# Fitting a nanobody to a fungal tautomerase-like protein

The target is a tautomerase cis-CaaD-like domain-containing protein from Helotiales.

Target sequence: MPFYHIHHVTSLSSDQRQALAKFITNLHSQTFNTPSLFVNIKFTHISNAEPEDFFVGGKAVGGKNYILANVRGGGDRGAEAFEGLAEKVEDAWDAVVIGTGGRGRGRGKELHACFVFPGLFGRERGMTLPLAGEDGQWLEDNWYHFEEMAKNGDDEFKDLIEEVGKRSELIGK

Starting nanobody: QVQLVESGGALVQPGGSLRLSCAASGFTIDDGLLRWYRQAPGKEREWVAGMINGESFTSYEDSVKGRFTISRDDARNTVYLQMNSLKPEDTAVYYCNVLLVDDYWGQGTQVTVSS

Co-folded model of the target and the binder:
Amino acid sequence: MPFYHIHHVTSLSSDQRQALAKFITNLHSQTFNTPSLFVNIKFTHISNAEPEDFFVGGKAVGGKNYILANVRGGGDRGAEAFEGLAEKVEDAWDAVVIGTGGRGRGRGKELHACFVFPGLFGRERGMTLPLAGEDGQWLEDNWYHFEEMAKNGDDEFKDLIEEVGKRSELIGK
Amino acid sequence: QVQLVESGGALVQPGGSLRLSCAASGFTIDDGLLRWYRQAPGKEREWVAGMINGESFTSYEDSVKGRFTISRDDARNTVYLQMNSLKPEDTAVYYCNVLLVDDYWGQGTQVTVSS
């Protein structure tokens, strides 16, 4: 966790998906001191929408681009931080998908919504996720395990070890 | 001590070229969303160009497309705007913006295009 689910009717190239995923991963990881390993992003392309598959204001519109972000709530994470997060995700969408500073809005390419939801609980890779703001202690408590996984050839844990080495603030040392 | 500083603004004749620079200090521009804006006297600030993930995605306002090029030099921690075929309507204060965790703005550099 977090988990960003990007629903889109606009066709996105592989390069566009990679650019959005990279920006959102770095944004979330740095904003909340979360290792990049725990930032999940899924793209779902809706290519055959019927008008009645999506309603806005009681009117059938067929489909919209939107993002549902489940993030850890609590700790020092206030509504302003999540509002800022959503705004920056929208800016990235405009840059990658529209490409004209939002001038393509109203042609079906705009990001209709970015909703941020507080998650109560999560498990990933067989581990219980730390509460919001407890990532540093959790990383320290499990560091020996992460090193063993990396030694045993798990490339994701090798990447985690490398990231924490470059970003000492993740451990709070 | 975190700042962006624009430079390179000047008075040029129509058809001329300029290269604006935006040097970042106190942070690294890495995978940020890099943008240039401009504001002409009496007008709202408008987006001019954007770049995300190095040079993978660049985008431009229609009126500058083909004439302006955004780029970066990671070794110098600097963003550039190469402006060619300049027109009087390009006259404005140009602002650099870098969006990361925080939203950083420069103080602007004046570009004037006149005979």

The site is mostly helical. The target's Ala19, Phe23, Leu27, Ala92, Ala95 and Val96 offer nonpolar surface, Lys22, Lys88 and Asp91 supply charges, and a loop runs from Gly99 to Gly101.

All structures and binding effects here are computed, not measured. Numbering is sequential along each chain, with no antibody scheme. Each variant mutates the parent, the best nanobody so far.

## 1. G32F/R35T/S59A

This variant is predicted to bind more weakly than the starting design. In the parent, CDR1 Gly32 grazes the target's Phe23, CDR1 Arg35 forms a salt bridge with its Asp91, and CDR2 Ser59 rests against its Gly99. The variant has no reliable pose, and no single mutation can be blamed.

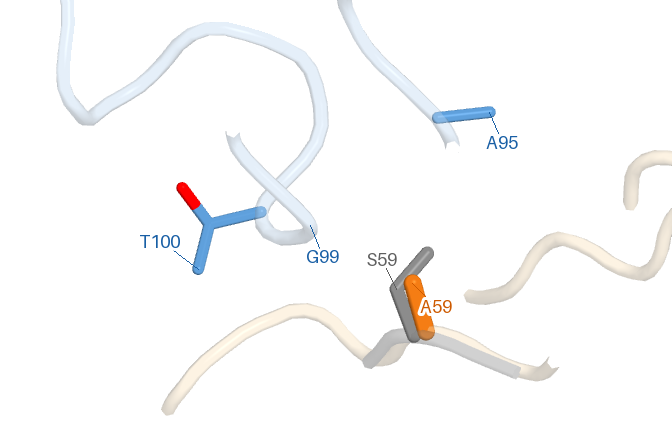
S59A overlaid on the parent's pose near Ala95, Gly99 and Thr100, with the old side chain gray, the new one orange and target residues blue. Each close-up shows one of several predicted models, with close polar atoms joined by dashes; the discussion ignores those that don't recur across predictions.

## 2. F57Y

Predicted binding is essentially unchanged, so the parent stays. Like phenylalanine, tyrosine at this CDR2 position lies against the target's Asp15, Gln16 and Ala19. It adds hydrogen bonds to the backbone of Asp15 and Gln16, but framework Glu61 loses its salt bridge to target Arg103, perhaps offsetting the gain.

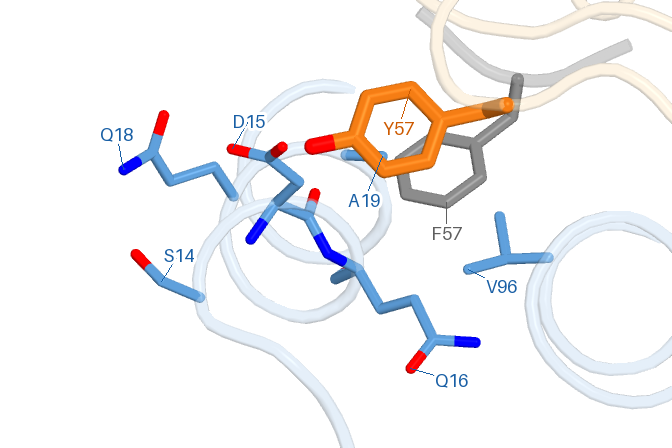
F57Y beside target Asp15, Gln16 and Ala19.

## 3. R35S

R35S is predicted to bind more tightly and becomes the parent. Serine gives up the salt bridge to target Asp91 and makes no lasting contact itself. Elsewhere, contacts shift: binder Leu100 gains target Phe23, and binder Ser59 trades its contact with Gly99 for a hydrogen bond to the target's Ala95 backbone. The benefit may come from this resettling.

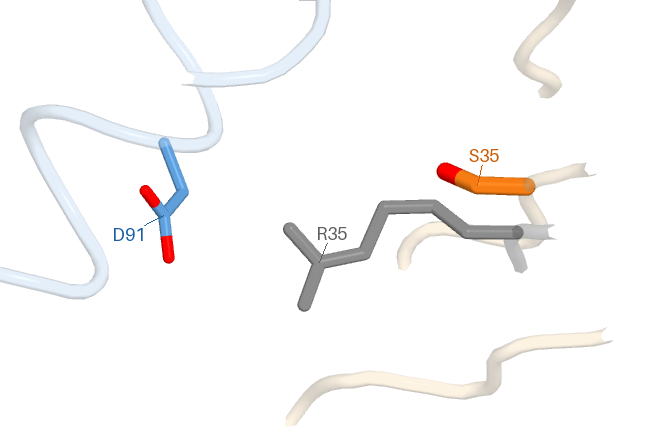
R35S and target Asp91.

## 4. V101H

With histidine at this CDR3 position, the nanobody is predicted to bind more weakly. It keeps valine's contact with target Gln30 and backbone hydrogen bond to Lys88, adds a hydrogen bond to Gln30 and reaches Thr31. However, binder Leu100 loses target Phe23, possibly a greater cost.

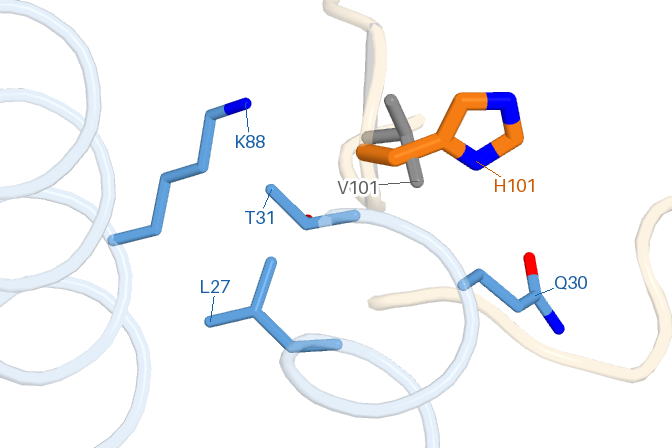
V101H among target Leu27, Gln30, Thr31 and Lys88.

## 5. G32A/L34A/I52L

Together these mutations weaken predicted binding. Binder Ala32 only brushes target Phe23, as glycine did, and position 34 has no persistent target contact either way. In CDR2, Leu52 retains isoleucine's contacts with target Ala19 and Phe23 and adds Val96. These contacts do not explain the decline.

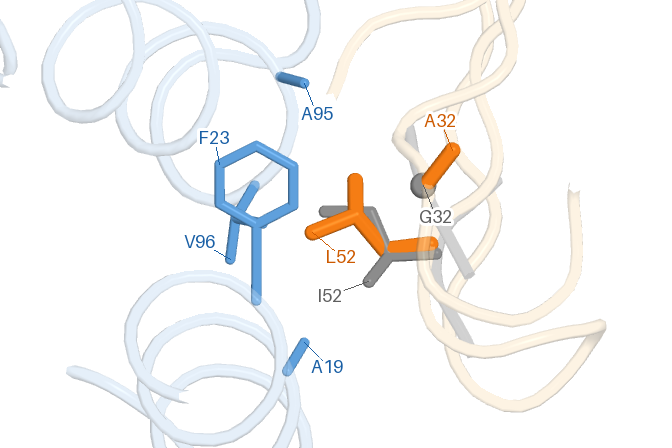
I52L and G32A near target Ala19, Phe23, Ala95 and Val96.

## 6. L100R

The model predicts that L100R binds more weakly. The parent's CDR3 Leu100 nestles against target Phe23, Asn26 and Leu27, and its backbone hydrogen-bonds to Lys88. Arginine loses that bond and only skims Leu27, Gln30 and Lys88. A charged side chain probably suits this largely nonpolar patch poorly.

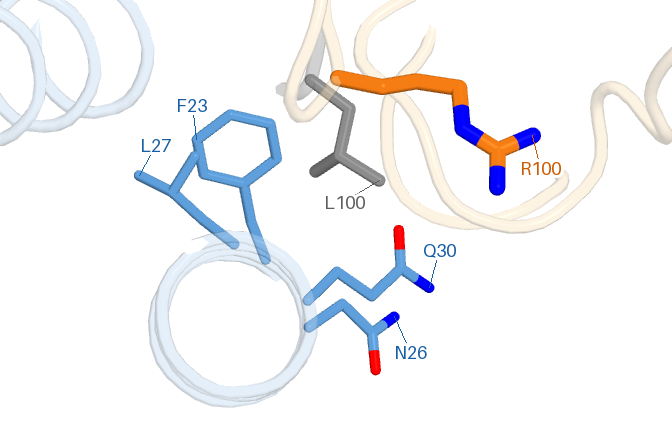
L100R facing target Phe23, Asn26, Leu27 and Gln30.

## 7. I52P/S59R/L99I

This combination is also predicted to bind more weakly. Binder position 52 shifts from target Ala19 and Phe23 to Ala95 and Val96. Arg59 hydrogen-bonds to the target backbone at Val96 instead of Ala95, while CDR3 Ile99 keeps target Lys88 but loses Asp91. The lost packing may matter, but the effects cannot be separated.

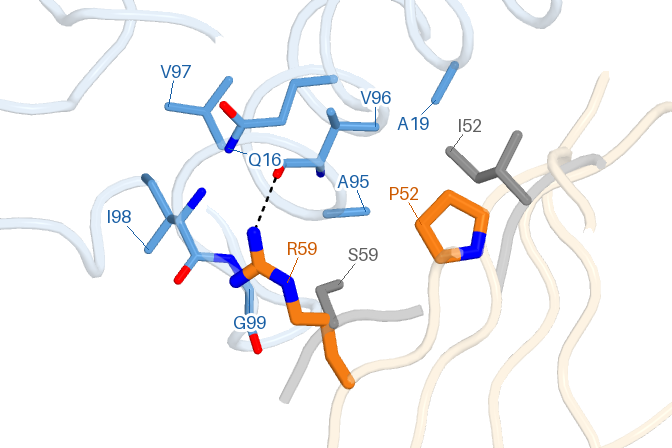
S59R and I52P near target Ala19, Ala95, Val96 and Gly99.

## 8. L99W

L99W is predicted to bind far more weakly. The parent's Leu99 sits against target Lys88 and Asp91, whereas the tryptophan variant cannot be placed with confidence. The large, rigid indole plausibly needs more room than this spot offers.

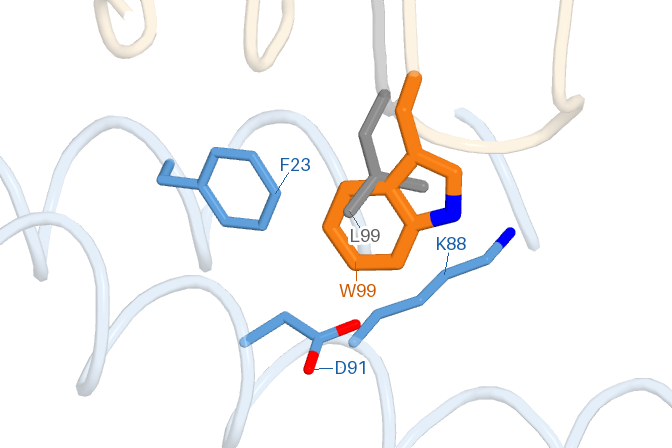
L99W with target Phe23, Lys88 and Asp91.

## 9. L99E

Glutamate at the same position is predicted to bind more tightly, giving a new parent. It retains leucine's contacts with target Lys88 and Asp91, although it brings negative charge close to Asp91. Nearby Lys88 might compensate, but no salt bridge appears. Binder Ile52 also trades target Ala19 for Ala92 and Val96. The contacts leave the gain largely unexplained.

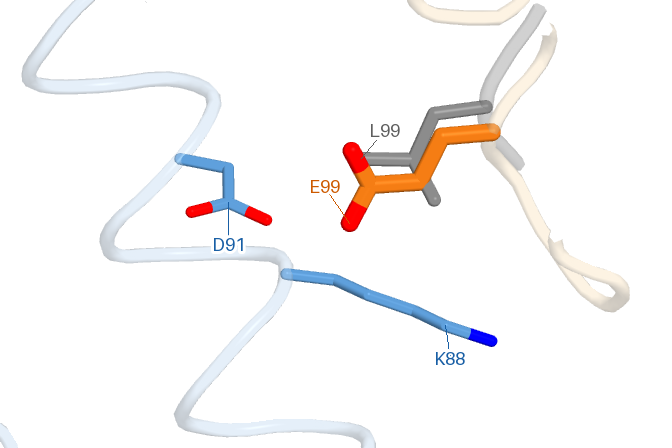
L99E beside target Lys88 and Asp91.

## 10. G32S

Predicted binding weakens with G32S. Serine, like glycine, scarcely meets target Phe23. Binder Asp31 gains a salt bridge to target Lys22, but binder Leu33 and Asn53 lose target Ala95 and Phe23, respectively. The effect seems to pass through neighbouring residues.

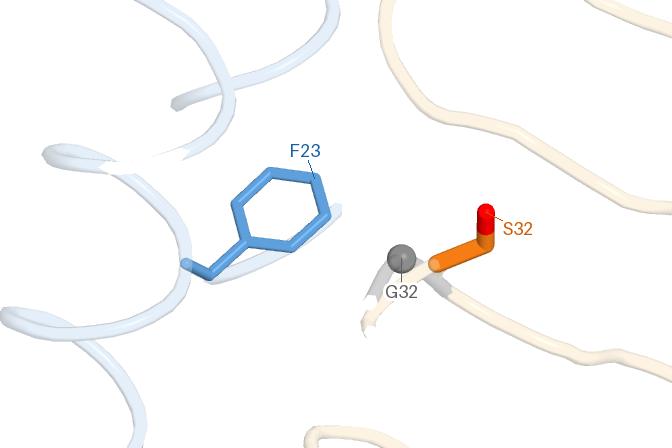
G32S near target Phe23.

## 11. L33R

This variant is expected to bind much more weakly. The parent's CDR1 Leu33 lies against target Phe23, Asp91 and Ala95, and with arginine no dependable pose emerges. Although Asp91 offers an opposite charge, a long, charged side chain likely fits badly on this otherwise nonpolar surface.

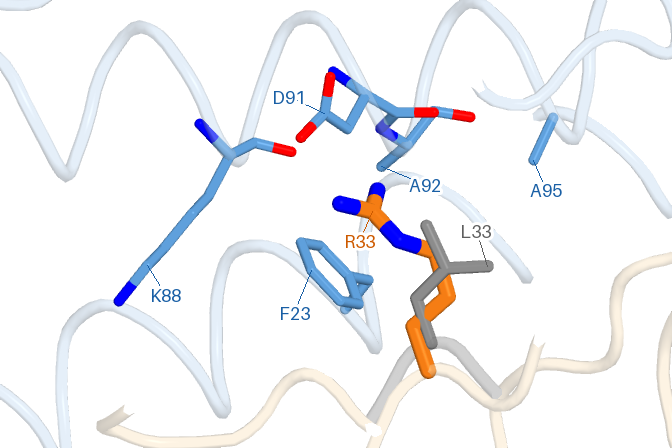
L33R overlaid on the parent's pose among target Phe23, Lys88, Asp91, Ala92 and Ala95.

## 12. V101M

V101M is predicted to bind more weakly too. Methionine preserves valine's contact with target Gln30 and backbone hydrogen bond to Lys88, and adds Thr31. The contacts show no obvious penalty, though the histidine and methionine results together suggest a preference for compact valine.

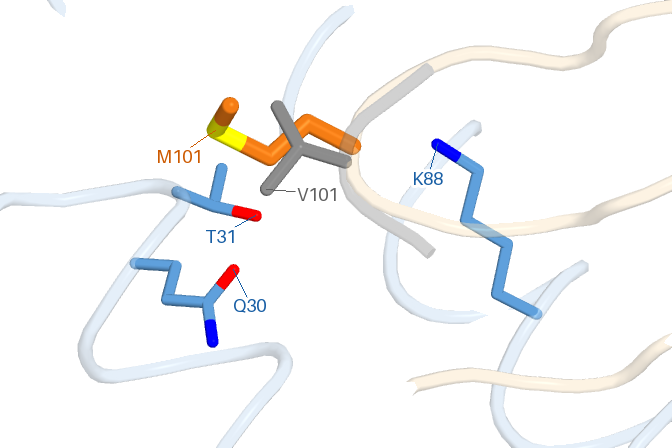
V101M beside target Gln30, Thr31 and Lys88.

## 13. I52Y/F57L/L100I

The prediction for this trio is weaker binding. Binder Tyr52 loses target Phe23 and Ala92 while gaining Ala95, and binder Leu57 loses target Ala19 and Val96. Binder Ile100 only grazes the target and lacks the backbone hydrogen bond to Lys88. Widespread loss of packing may outweigh a new salt bridge between binder Glu99 and target Lys88.

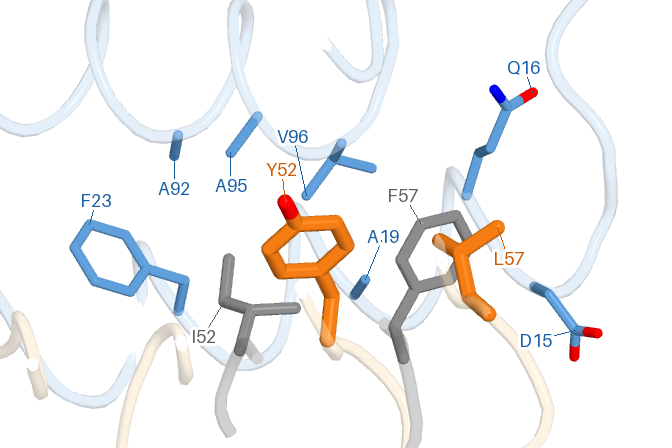
F57L and I52Y near target Asp15, Gln16, Ala19, Phe23 and Val96.

## 14. G32M

With G32M, the nanobody is predicted to bind more weakly. Methionine makes no more of target Phe23 than glycine does. As with serine, binder Asp31 gains a salt bridge to target Lys22 while binder Leu33 and Asn53 lose target Ala95 and Phe23, again suggesting an indirect effect.

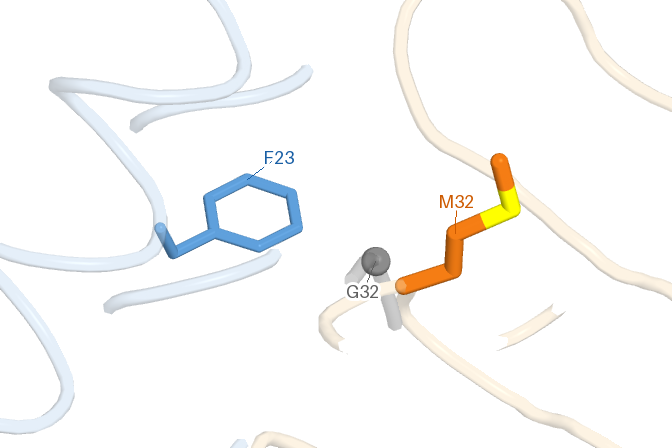
G32M near target Phe23.

## 15. G32S/S35R/N53D

This variant is predicted to bind more tightly and takes over as parent. Binder Ser32 still just brushes target Phe23, and the restored Arg35 pairs with target Asp91 again. In CDR2, Asp53 gives up asparagine's hydrogen bonds to the target's Ala19 and Phe23 backbone but forms a salt bridge with Lys22.

Complementary charges may help, but no mutation earns sole credit. G32S alone weakened predicted binding, and removing Arg35 earlier strengthened it, so context evidently matters.

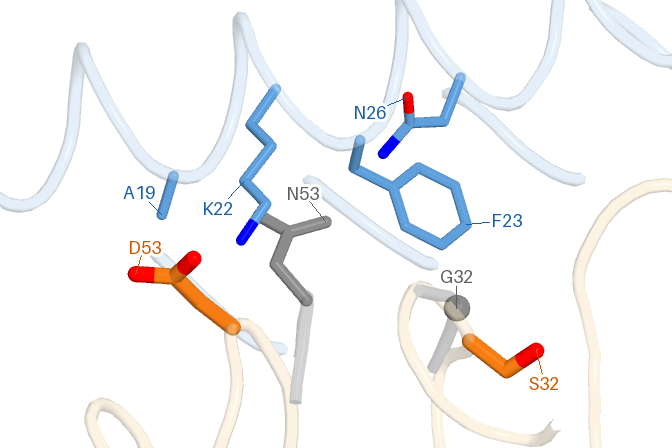
N53D and G32S near target Ala19, Lys22, Phe23 and Asn26.

## 16. D30S/D31G/I52L

These mutations make predicted binding far weaker. Binder position 30 has no lasting target contact before or after. Gly31 loses aspartate's hydrogen bond to target Asn26, and binder Leu52 keeps target Phe23 but loses Ala92, Ala95 and Val96. Either loss could contribute.

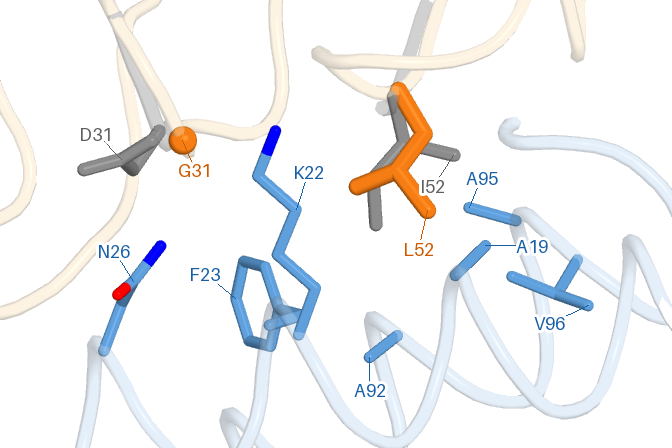
I52L and D31G near target Phe23, Asn26, Ala92, Ala95 and Val96.

## 17. D53Y/L100I/D102Y

This variant is predicted to bind much more weakly than the parent. Binder Tyr53 touches target Ala19 and Lys22 but cannot form aspartate's salt bridge. Binder Ile100 retains leucine's contacts, and CDR3 position 102 still only skims target Lys88. That lysine gains a salt bridge to binder Glu99 but loses its hydrogen bond with the binder's Val101 backbone. The lost bonds are plausible causes, though neither is isolated.

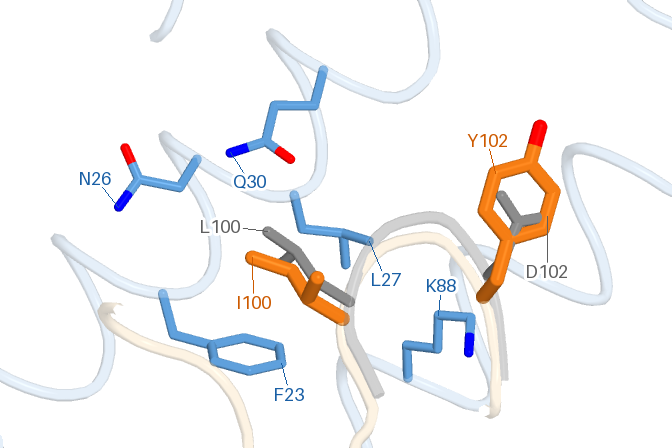
L100I and D102Y near target Phe23, Asn26, Leu27, Gln30 and Lys88.

## What this target wants

Variant 15 is the best design, differing from the start by G32S/N53D/L99E. It is predicted to bind far more tightly than the start, with a confidently modelled interface.

Final nanobody: QVQLVESGGALVQPGGSLRLSCAASGFTIDDSLLRWYRQAPGKEREWVAGMIDGESFTSYEDSVKGRFTISRDDARNTVYLQMNSLKPEDTAVYYCNVELVDDYWGQGTQVTVSS

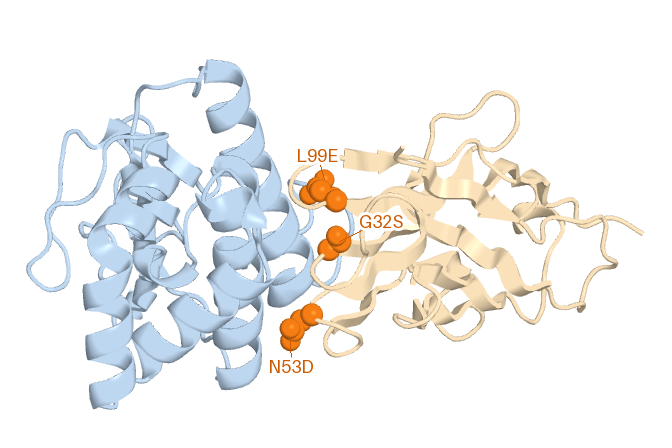
The final complex, with the target pale blue, the binder pale orange and side chains that differ from the start as orange spheres.

The predictions favor medium-sized aliphatic side chains around target Phe23: binder Leu33, Ile52 and Leu100. They also favor compact Val101 beside target Gln30 and Thr31, with the backbones of Leu100 and Val101 hydrogen-bonding to target Lys88. Phenylalanine or tyrosine at binder position 57 covers target Asp15, Gln16 and Ala19, while Trp47 and Ser59 meet the target's loop.

Among polar residues, the preferred design pairs binder Asp53 with target Lys22, Asp31 with Asn26, and Arg35 with Asp91, although that last pair is dispensable in an earlier parent. Glutamate is favored over leucine at binder position 99.

The predictions argue against arginine at binder positions 33 and 100, tryptophan at 99, histidine or methionine at 101, and enlarging position 32 on its own. Extra contacts at a mutated residue do not by themselves mean tighter predicted binding.